# Shaping a minibinder for the sheet of CutA

The target is the divalent-cation tolerance protein CutA from the Patescibacteria group of bacteria. The binding site lies on its beta sheet, taking in an edge strand and the largely hydrophobic face beside it.

Target sequence: MKIIWILVNCNSITEAKKIGTALLKKRLVSCFDIFERAGAWYFWPPKSGKIETSRGALLILETLPAKVKKIGSEVRRLHSDALPFIGTIEIGTINSRYLRWMKGEMRK

Starting binder, a 63-residue minibinder: EKYIDPTNDPRAALPAFRASREKGKDVTVPVKVNGQKFRVTVSPDATEAEFLMMILAIIMKVR

In silico complex, binder last:
Amino acid sequence: MKIIWILVNCNSITEAKKIGTALLKKRLVSCFDIFERAGAWYFWPPKSGKIETSRGALLILETLPAKVKKIGSEVRRLHSDALPFIGTIEIGTINSRYLRWMKGEMRK
Amino acid sequence: EKYIDPTNDPRAALPAFRASREKGKDVTVPVKVNGQKFRVTVSPDATEAEFLMMILAIIMKVR
């Protein structure tokens, strides 16, 4: 069995926490990570010369294939954007102890 | 199945992204980062920047 990471662009860390927590409480994900999109390394528009600080967040959801459709529906319902970016990553190989932990948490 | 290795240059995956996008459905690109295999899927409407963000996220998580 393979695992899936779902990546969601969120408009704030608060939004990413709200979505991640809701999915975790429903046992649809085993865990989630949030990466802040800080302006410290992101571009300024080349033509403007303006440096921008990111206010957004990347939400990474760890889950199993059977949950992906439901997660997509929940993210679209909870997200402030009408059409949020959602991408999936299938992990080709994972150690069996980690997979067993994921399955155990998602059954509770 | 042919896996592209973008570990040292995320742009290495862009030609496959562009080719797959021409098919009009979800774009799936197999990649191999630090020896681990992944299959990255985005909608055909995803920008190159959004696709590269997926590649960078893999590199950051498995590094």
């Amino acid at each position: 069995m393979k695992i899936i990471w779902i990546l969601v662009n969120c408009n704030s860390i608060t939004e990413a926490k709200k979505i991640g927590t809701a999915l975790l409480k429903k046992r649809l994900v085993s865990c989630f990570d949030i990466f802040e999109r800080a302006g410290a390394w992101y571009f300024w528009p080349p033509k403007s010369g303006k440096i921008e600080t990111s206010r957004g967040a990347l939400l990474i959801l760890e889950t199993l294939p059977a949950k992906v459709k439901k997660i997509g529906s929940e993210v679209r319902r909870l997200h402030s954007d009408a059409l949020p970016f959602i991408g999936t990553i299938e992990i080709g190989t994972i150690n069996s102890r980690y997979l067993r932990w994921m399955k155990g948490e998602m059954r509770k | 199945e042919k896996y592209i290795d973008p570990t040292n240059d995320p742009r290495a995956a862009l030609p496959a992204f562009r080719a797959s996008r021409e098919k009009g459905k979800d774009v799936t690109v197999p990649v191999k980062v630090n020896g681990q295999k992944f299959r990255v899927t985005v909608s055909p409407d995803a920008t190159e920047a959004e696709f590269l963000m997926m590649i960078l996220a893999i590199i950051m998580k498995v590094r």

Nothing here has been tested at the bench: the structures and all effects on binding are computed.

The binder's strand 2 pairs with the target's edge, with binder K37, R39 and T41 making backbone hydrogen bonds to target G92, E90 and T88. Its helix 2 lies across the sheet. Each round mutates the current lead, beginning with the starting binder, and is compared with it. Mutated residues are always the binder's.

## The binder's tail and paired strand

What does R63->Q do at the binder's tip? R63 has no lasting contact with CutA. The mutation is predicted to improve binding, and the variant becomes the current lead. Q63 makes no lasting contact either, so the interface offers no explanation.

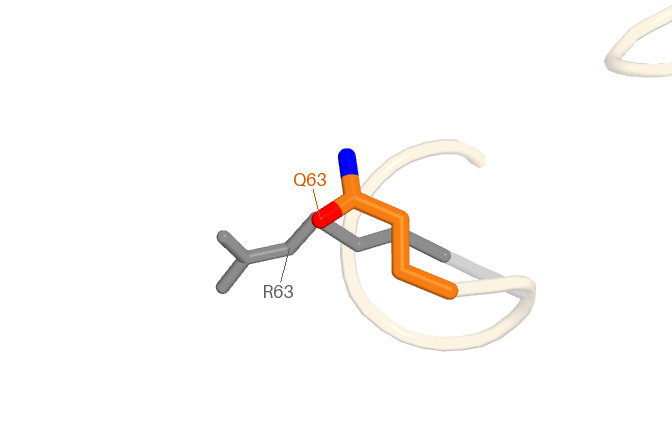
R63->Q, with no target residue near enough to draw; close-ups show old side chains in gray, new ones in orange and target residues in blue. In every panel, a dashed line is a polar contact in that particular model; a bond that most other predictions lack is treated as absent in the text.

How does R39->H fare on strand 2? Besides its backbone bond, R39 lies against target E90 and forms a salt bridge with it. The predicted effect is negative, so arginine stays. H39 keeps only the backbone bond, probably because the shorter, mostly neutral side chain engages the glutamate poorly.

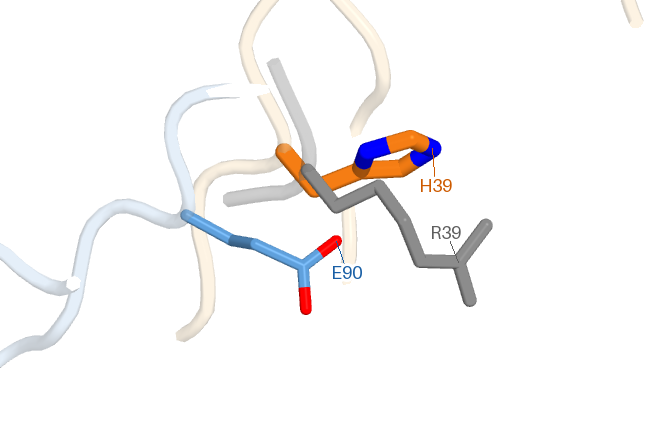
R39->H beside target E90.

And what of R39->Q, which replaces the same partner of target E90 with a flexible amide? It is predicted to impair binding and is dropped. Again only the backbone bond survives, suggesting that strand pairing does not make up for lost side-chain contact with E90.

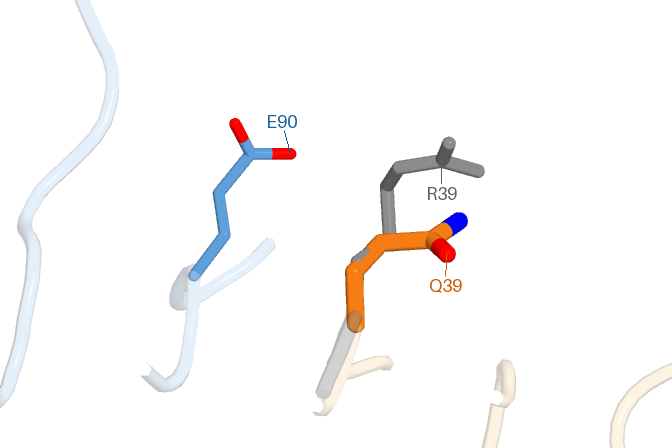
R39->Q beside target E90.

## Where helix and strand cover the sheet

What follows from F38->H/M54->R/A57->Q? F38 rests on target W5, I89 and I91, M54 spreads over target L7, F85, G87, T88 and I89, and A57 grazes target L7, L58 and I60. The predicted effect is strongly negative, with no reliable bound structure, and the lead stands. Polar groups are costly to bury against greasy surfaces, a likely problem for any of these mutations.

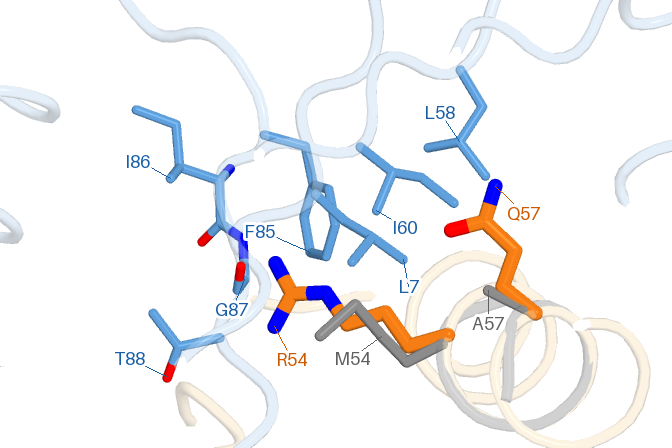
M54->R and A57->Q, laid onto the earlier design's pose, near target L7, L58, I60 and F85 to T88.

How about K37->N/E50->M/M54->R? K37 bonds to target G92 through its backbone, E50 leans on target F85, and M54 sits mid-interface. The trio is predicted to impair binding severely and is discarded, having no convincing placement on CutA. Burying arginine at 54 is a suspect shared with the previous round, though it is never tried alone.

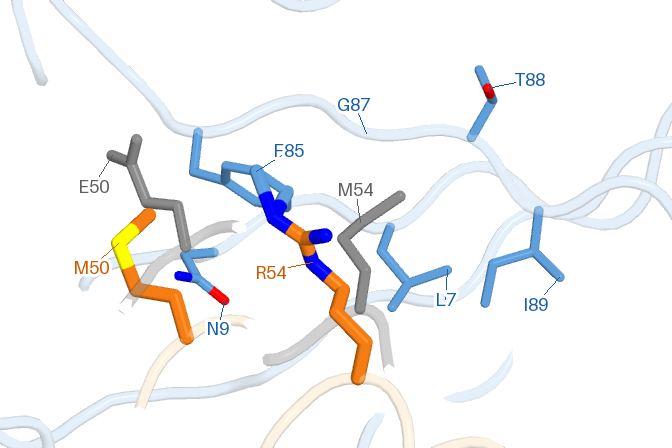
M54->R and E50->M near target L7, N9, F85 and G87 to I89.

What happens with M54->L/K61->A? M54 covers the patch around target L7 and I89, while K61 lies along target W5 and I60 and forms salt bridges with target D33 and E62. The predicted effect is large and negative, the binding mode becomes uncertain, and neither mutation is kept. Alanine cannot form those bridges, and branched leucine may fit less well than pliable methionine. Either could be responsible.

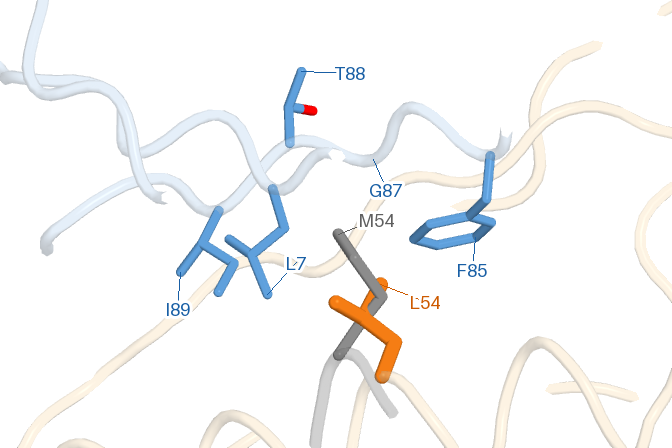
M54->L near target L7, F85 and G87 to I89.

Where does E50->S/L52->F lead? E50 touches target F85, and L52 has no regular partner on CutA. The pair is predicted to impair binding sharply and is set aside. With no trustworthy complex to inspect, the cause is open: serine may be too short to cover F85, or phenylalanine may disturb the binder's own packing.

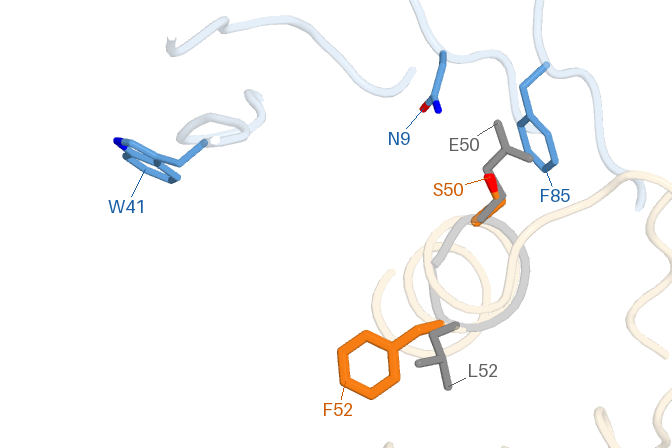
E50->S and L52->F with target N9, W41 and F85.

Does a single methylene matter, as in I58->V? I58 sits against target I89. The predicted effect is negative, and isoleucine remains. V58 still reaches I89, so the smaller side chain presumably fills this hydrophobic space less snugly.

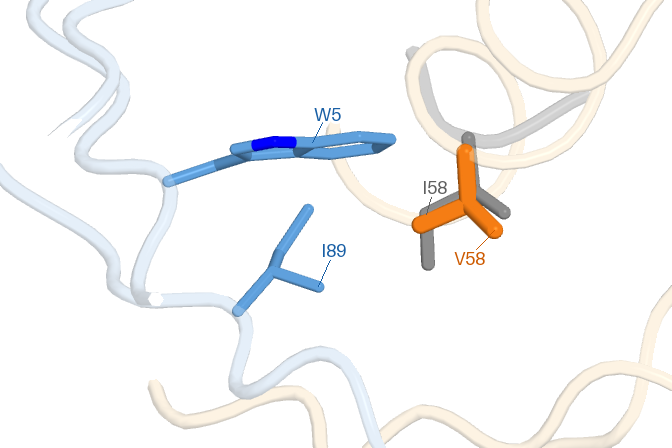
I58->V with target W5 and I89.

What comes of V40->A/A49->F? V40 only brushes target T88 and I89, and A49 lies against target F43. The predicted effect is heavily negative, no dependable pose emerges, and the lead is unchanged. Shrinking V40 could leave a hollow beside the paired strand, while a ring at 49 could crowd F43.

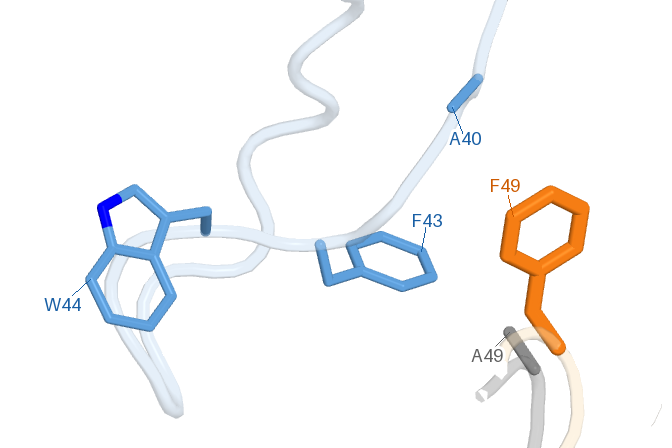
A49->F near target A40, F43 and W44.

How does the interface take K37->N/M54->Y? K37 pairs with the backbone of target G92, and M54 lies over target L7 and the edge strand. This variant is predicted to impair binding greatly and is left behind, its position on CutA unresolved. A rigid, hydroxyl-bearing ring may not suit methionine's space, although N37 could also contribute.

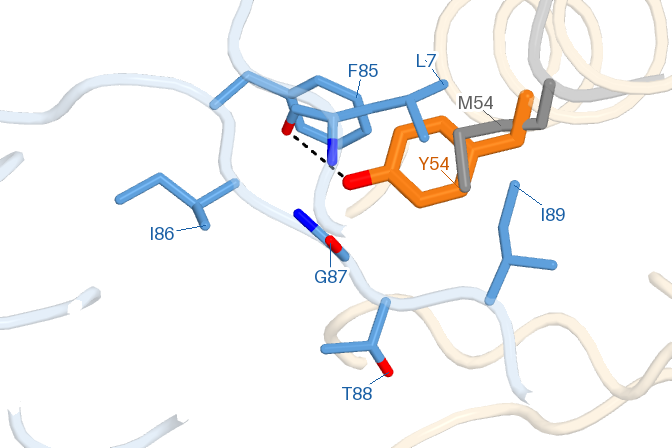
M54->Y near target L7 and F85 to I89.

## The strand beside target E90 and G92

What if strand 2 takes K37->V/F38->H/R39->N? K37 and R39 pair with target G92 and E90, and between them F38 covers target W5, I89 and I91. The predicted effect is steeply negative, with no credible complex, so all three are dropped. H38 puts a polar ring on a hydrophobic patch, and N39 is probably too short to lie along E90, but their shares cannot be separated.

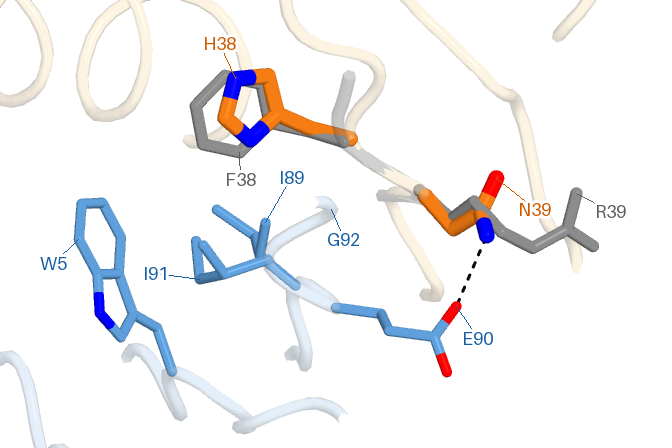
F38->H and R39->N near target W5 and I89 to G92.

What does K37->D/R39->K bring? K37 contributes a backbone bond to target G92, and R39 contributes backbone, packing and charge contacts with target E90. The pair is predicted to improve binding and joins the lead. Both backbone bonds persist, and K39 still lies against E90, though without a salt bridge.

That side-chain packing, which histidine and glutamine lacked, may matter more than the bridge itself. The gain could also come from D37.

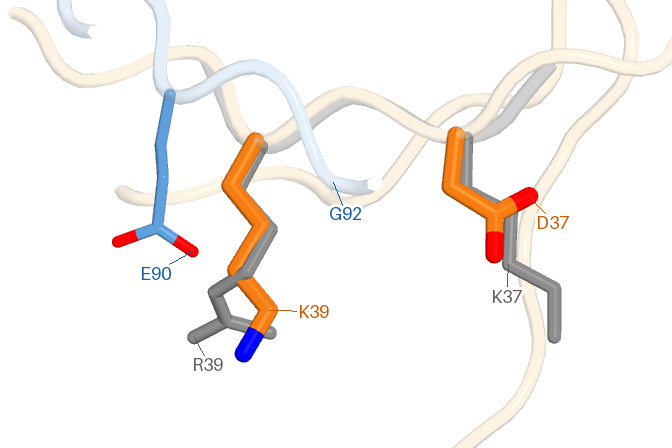
R39->K and K37->D beside target E90 and G92.

## Helix 2 and the margins of the interface

What is the effect of A19->R/V62->L? A19, in helix 1, has no persistent target contact, and V62 just skims target W5. The predicted effect is positive, and both are carried forward. Neither new residue holds a contact with CutA. Both favor helices, leucine more than valine, so a steadier binder is one possible reason.

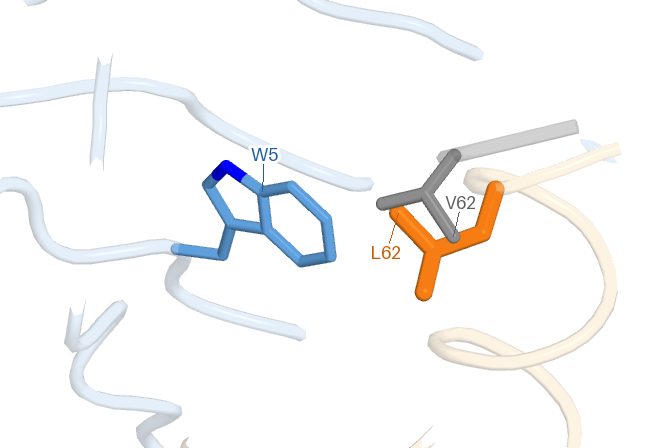
V62->L near target W5.

How does D37->H/M53->L play out? D37 makes the backbone bond to target G92, and M53 spans target N9, L58 and F85. The change is predicted to impair binding substantially and is not retained. H37 preserves its bond, but L53 touches only L58. That points to leucine's shorter reach, although losing the charge at 37 may count too.

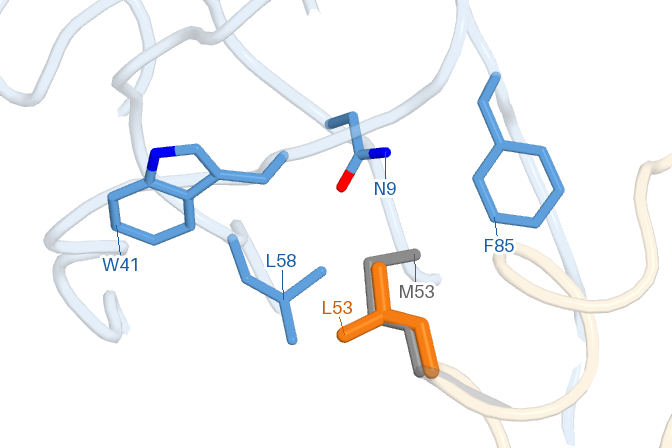
M53->L with target N9, W41, L58 and F85.

What about L52->V/A57->Y/K61->N? L52 has no steady partner on CutA, A57 lightly meets target L7, L58 and I60, and K61 touches target W5 and I60 while bridging to target D33 and E62. The predicted effect is negative, and the lead holds.

V52 stays out of contact, and Y57 reaches target W5, L7, F35 and I60. However, N61 retains only W5, binder M53 loses target N9, and binder M60 loses target F35. The tyrosine's new contacts seem not to repay the missing salt bridges and neighboring packing.

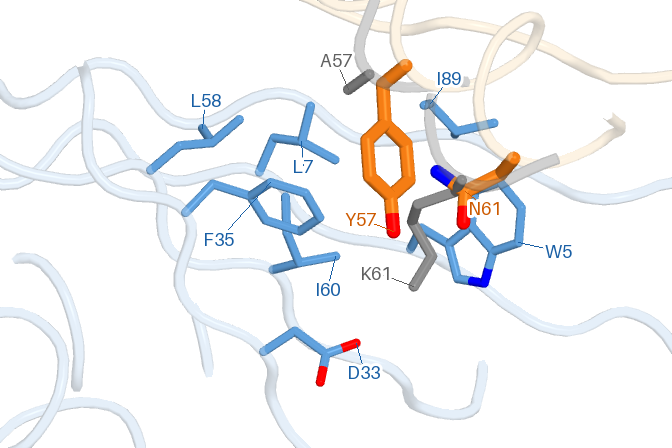
A57->Y and K61->N among target W5, L7, D33, F35, L58, I60 and I89.

Does P6->V/S20->E make a difference? P6 sits in a loop and S20 in helix 1, neither in sustained contact with CutA. Together the mutations are predicted to improve binding, and they enter the lead. V6 and E20 also stay off the target, so the contacts leave the gain unexplained.

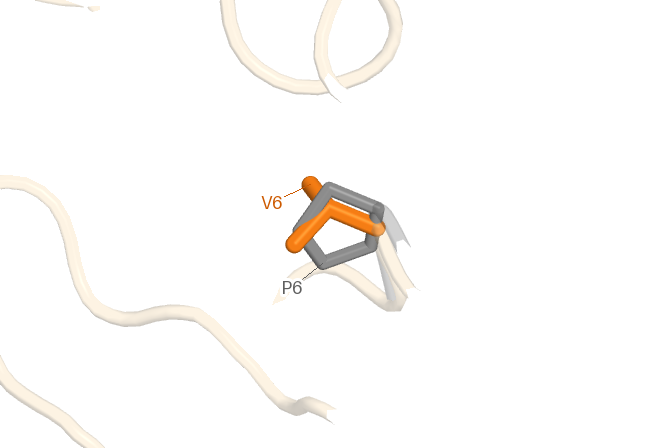
P6->V, with no target residue close enough to show.

How does helix 2 respond to E50->Q/L56->N/I59->F? E50 rests against target F85, whereas L56 and I59 have no stable target contacts. The predicted effect is positive, and this variant takes over as the current lead. Q50 keeps the F85 contact, and N56 and F59 gain none. A neutral side chain of the same length may sit more comfortably by an aromatic ring, but no variant isolates it.

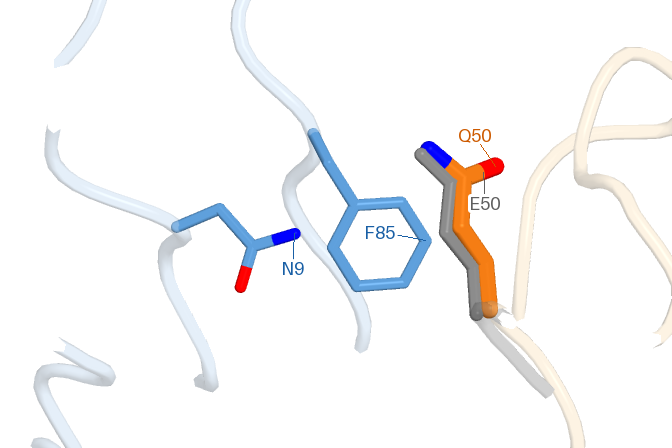
E50->Q with target N9 and F85.

## The contact face of helix 2

What results from M53->A/M60->F/K61->H? M53 covers target N9, L58 and F85, M60 meets target F35, and K61 supplies the salt bridges to target D33 and E62. The set is predicted to impair binding drastically, leaves no well-defined complex, and is rejected. Alanine and histidine both lack the reach of the residues they replace, and a stiff ring at 60 may add strain.

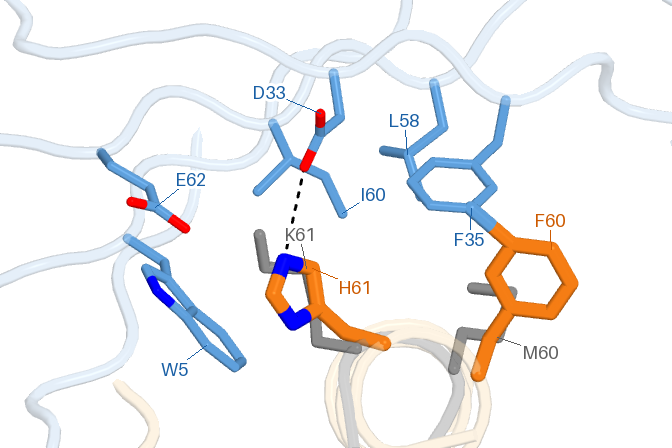
K61->H and M60->F near target W5, D33, F35, L58, I60 and E62.

And how does M53->R/M54->F turn out? These methionines jointly cover target L7, N9, L58, F85 and G87 to I89. The predicted effect is strongly negative, so both stay in the lead. R53 loses methionine's packing and comes close to target R37, where like charges probably repel. F54 keeps most of its predecessor's contacts but loses T88.

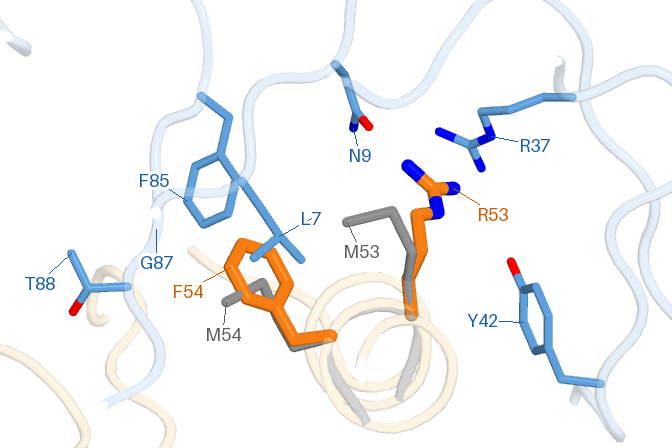
M54->F and M53->R, with the old binder laid onto the new pose, near target L7, N9, R37, Y42, F85, G87 and T88.

## What CutA wants from a binder

The best design overall carries P6->V/A19->R/S20->E/K37->D/R39->K/E50->Q/L56->N/I59->F/V62->L/R63->Q. Its predicted binding is far better than the starting binder's, and its interface is modelled with confidence.

Final sequence: EKYIDVTNDPRAALPAFRREREKGKDVTVPVKVNGQDFKVTVSPDATEAQFLMMINAIFMKLQ

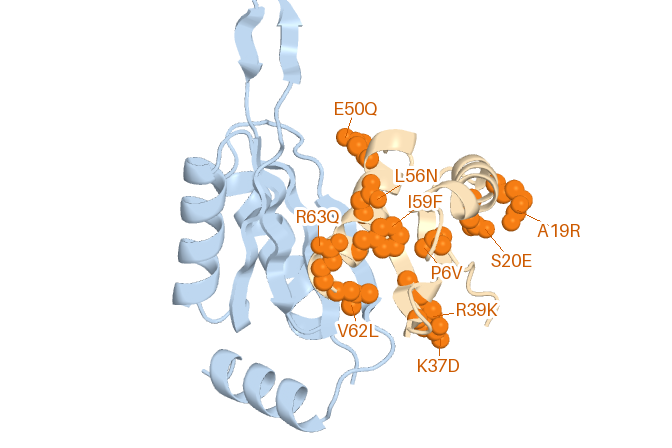
The final complex, with the target in pale blue, the binder in pale orange and side chains that differ from the start as orange spheres.

The predictions favor a strand paired with the target's edge, with binder positions 37, 39 and 41 bonded to target G92, E90 and T88, and binder Q36 to the backbone of target T93. Position 39 does best with a long, basic side chain lying along target E90, even though the final K39 sits near the like charge of target K2. Aspartate suits position 37 alongside that lysine.

Over the sheet, they favor close hydrophobic coverage: binder F38 on target W5, I89 and I91, binder I58 on target I89, and binder M60 on target F35. The flexible methionines at binder 53 and 54 span the patch around target L7, L58 and F85, and every variant replacing either fares far worse, though always with other mutations present. Binder V42 and Q50 also cover target F85, a small A57 fits against target L7, and binder K61 has the length and charge to reach target D33 and E62.

The changes to avoid, by these predictions, are polar or charged groups in the hydrophobic center, a positive charge near target R37, and shorter side chains at binder 53, 58 or 61. The predicted gains come from mutations at the rim or away from the target, with the central contacts left in place.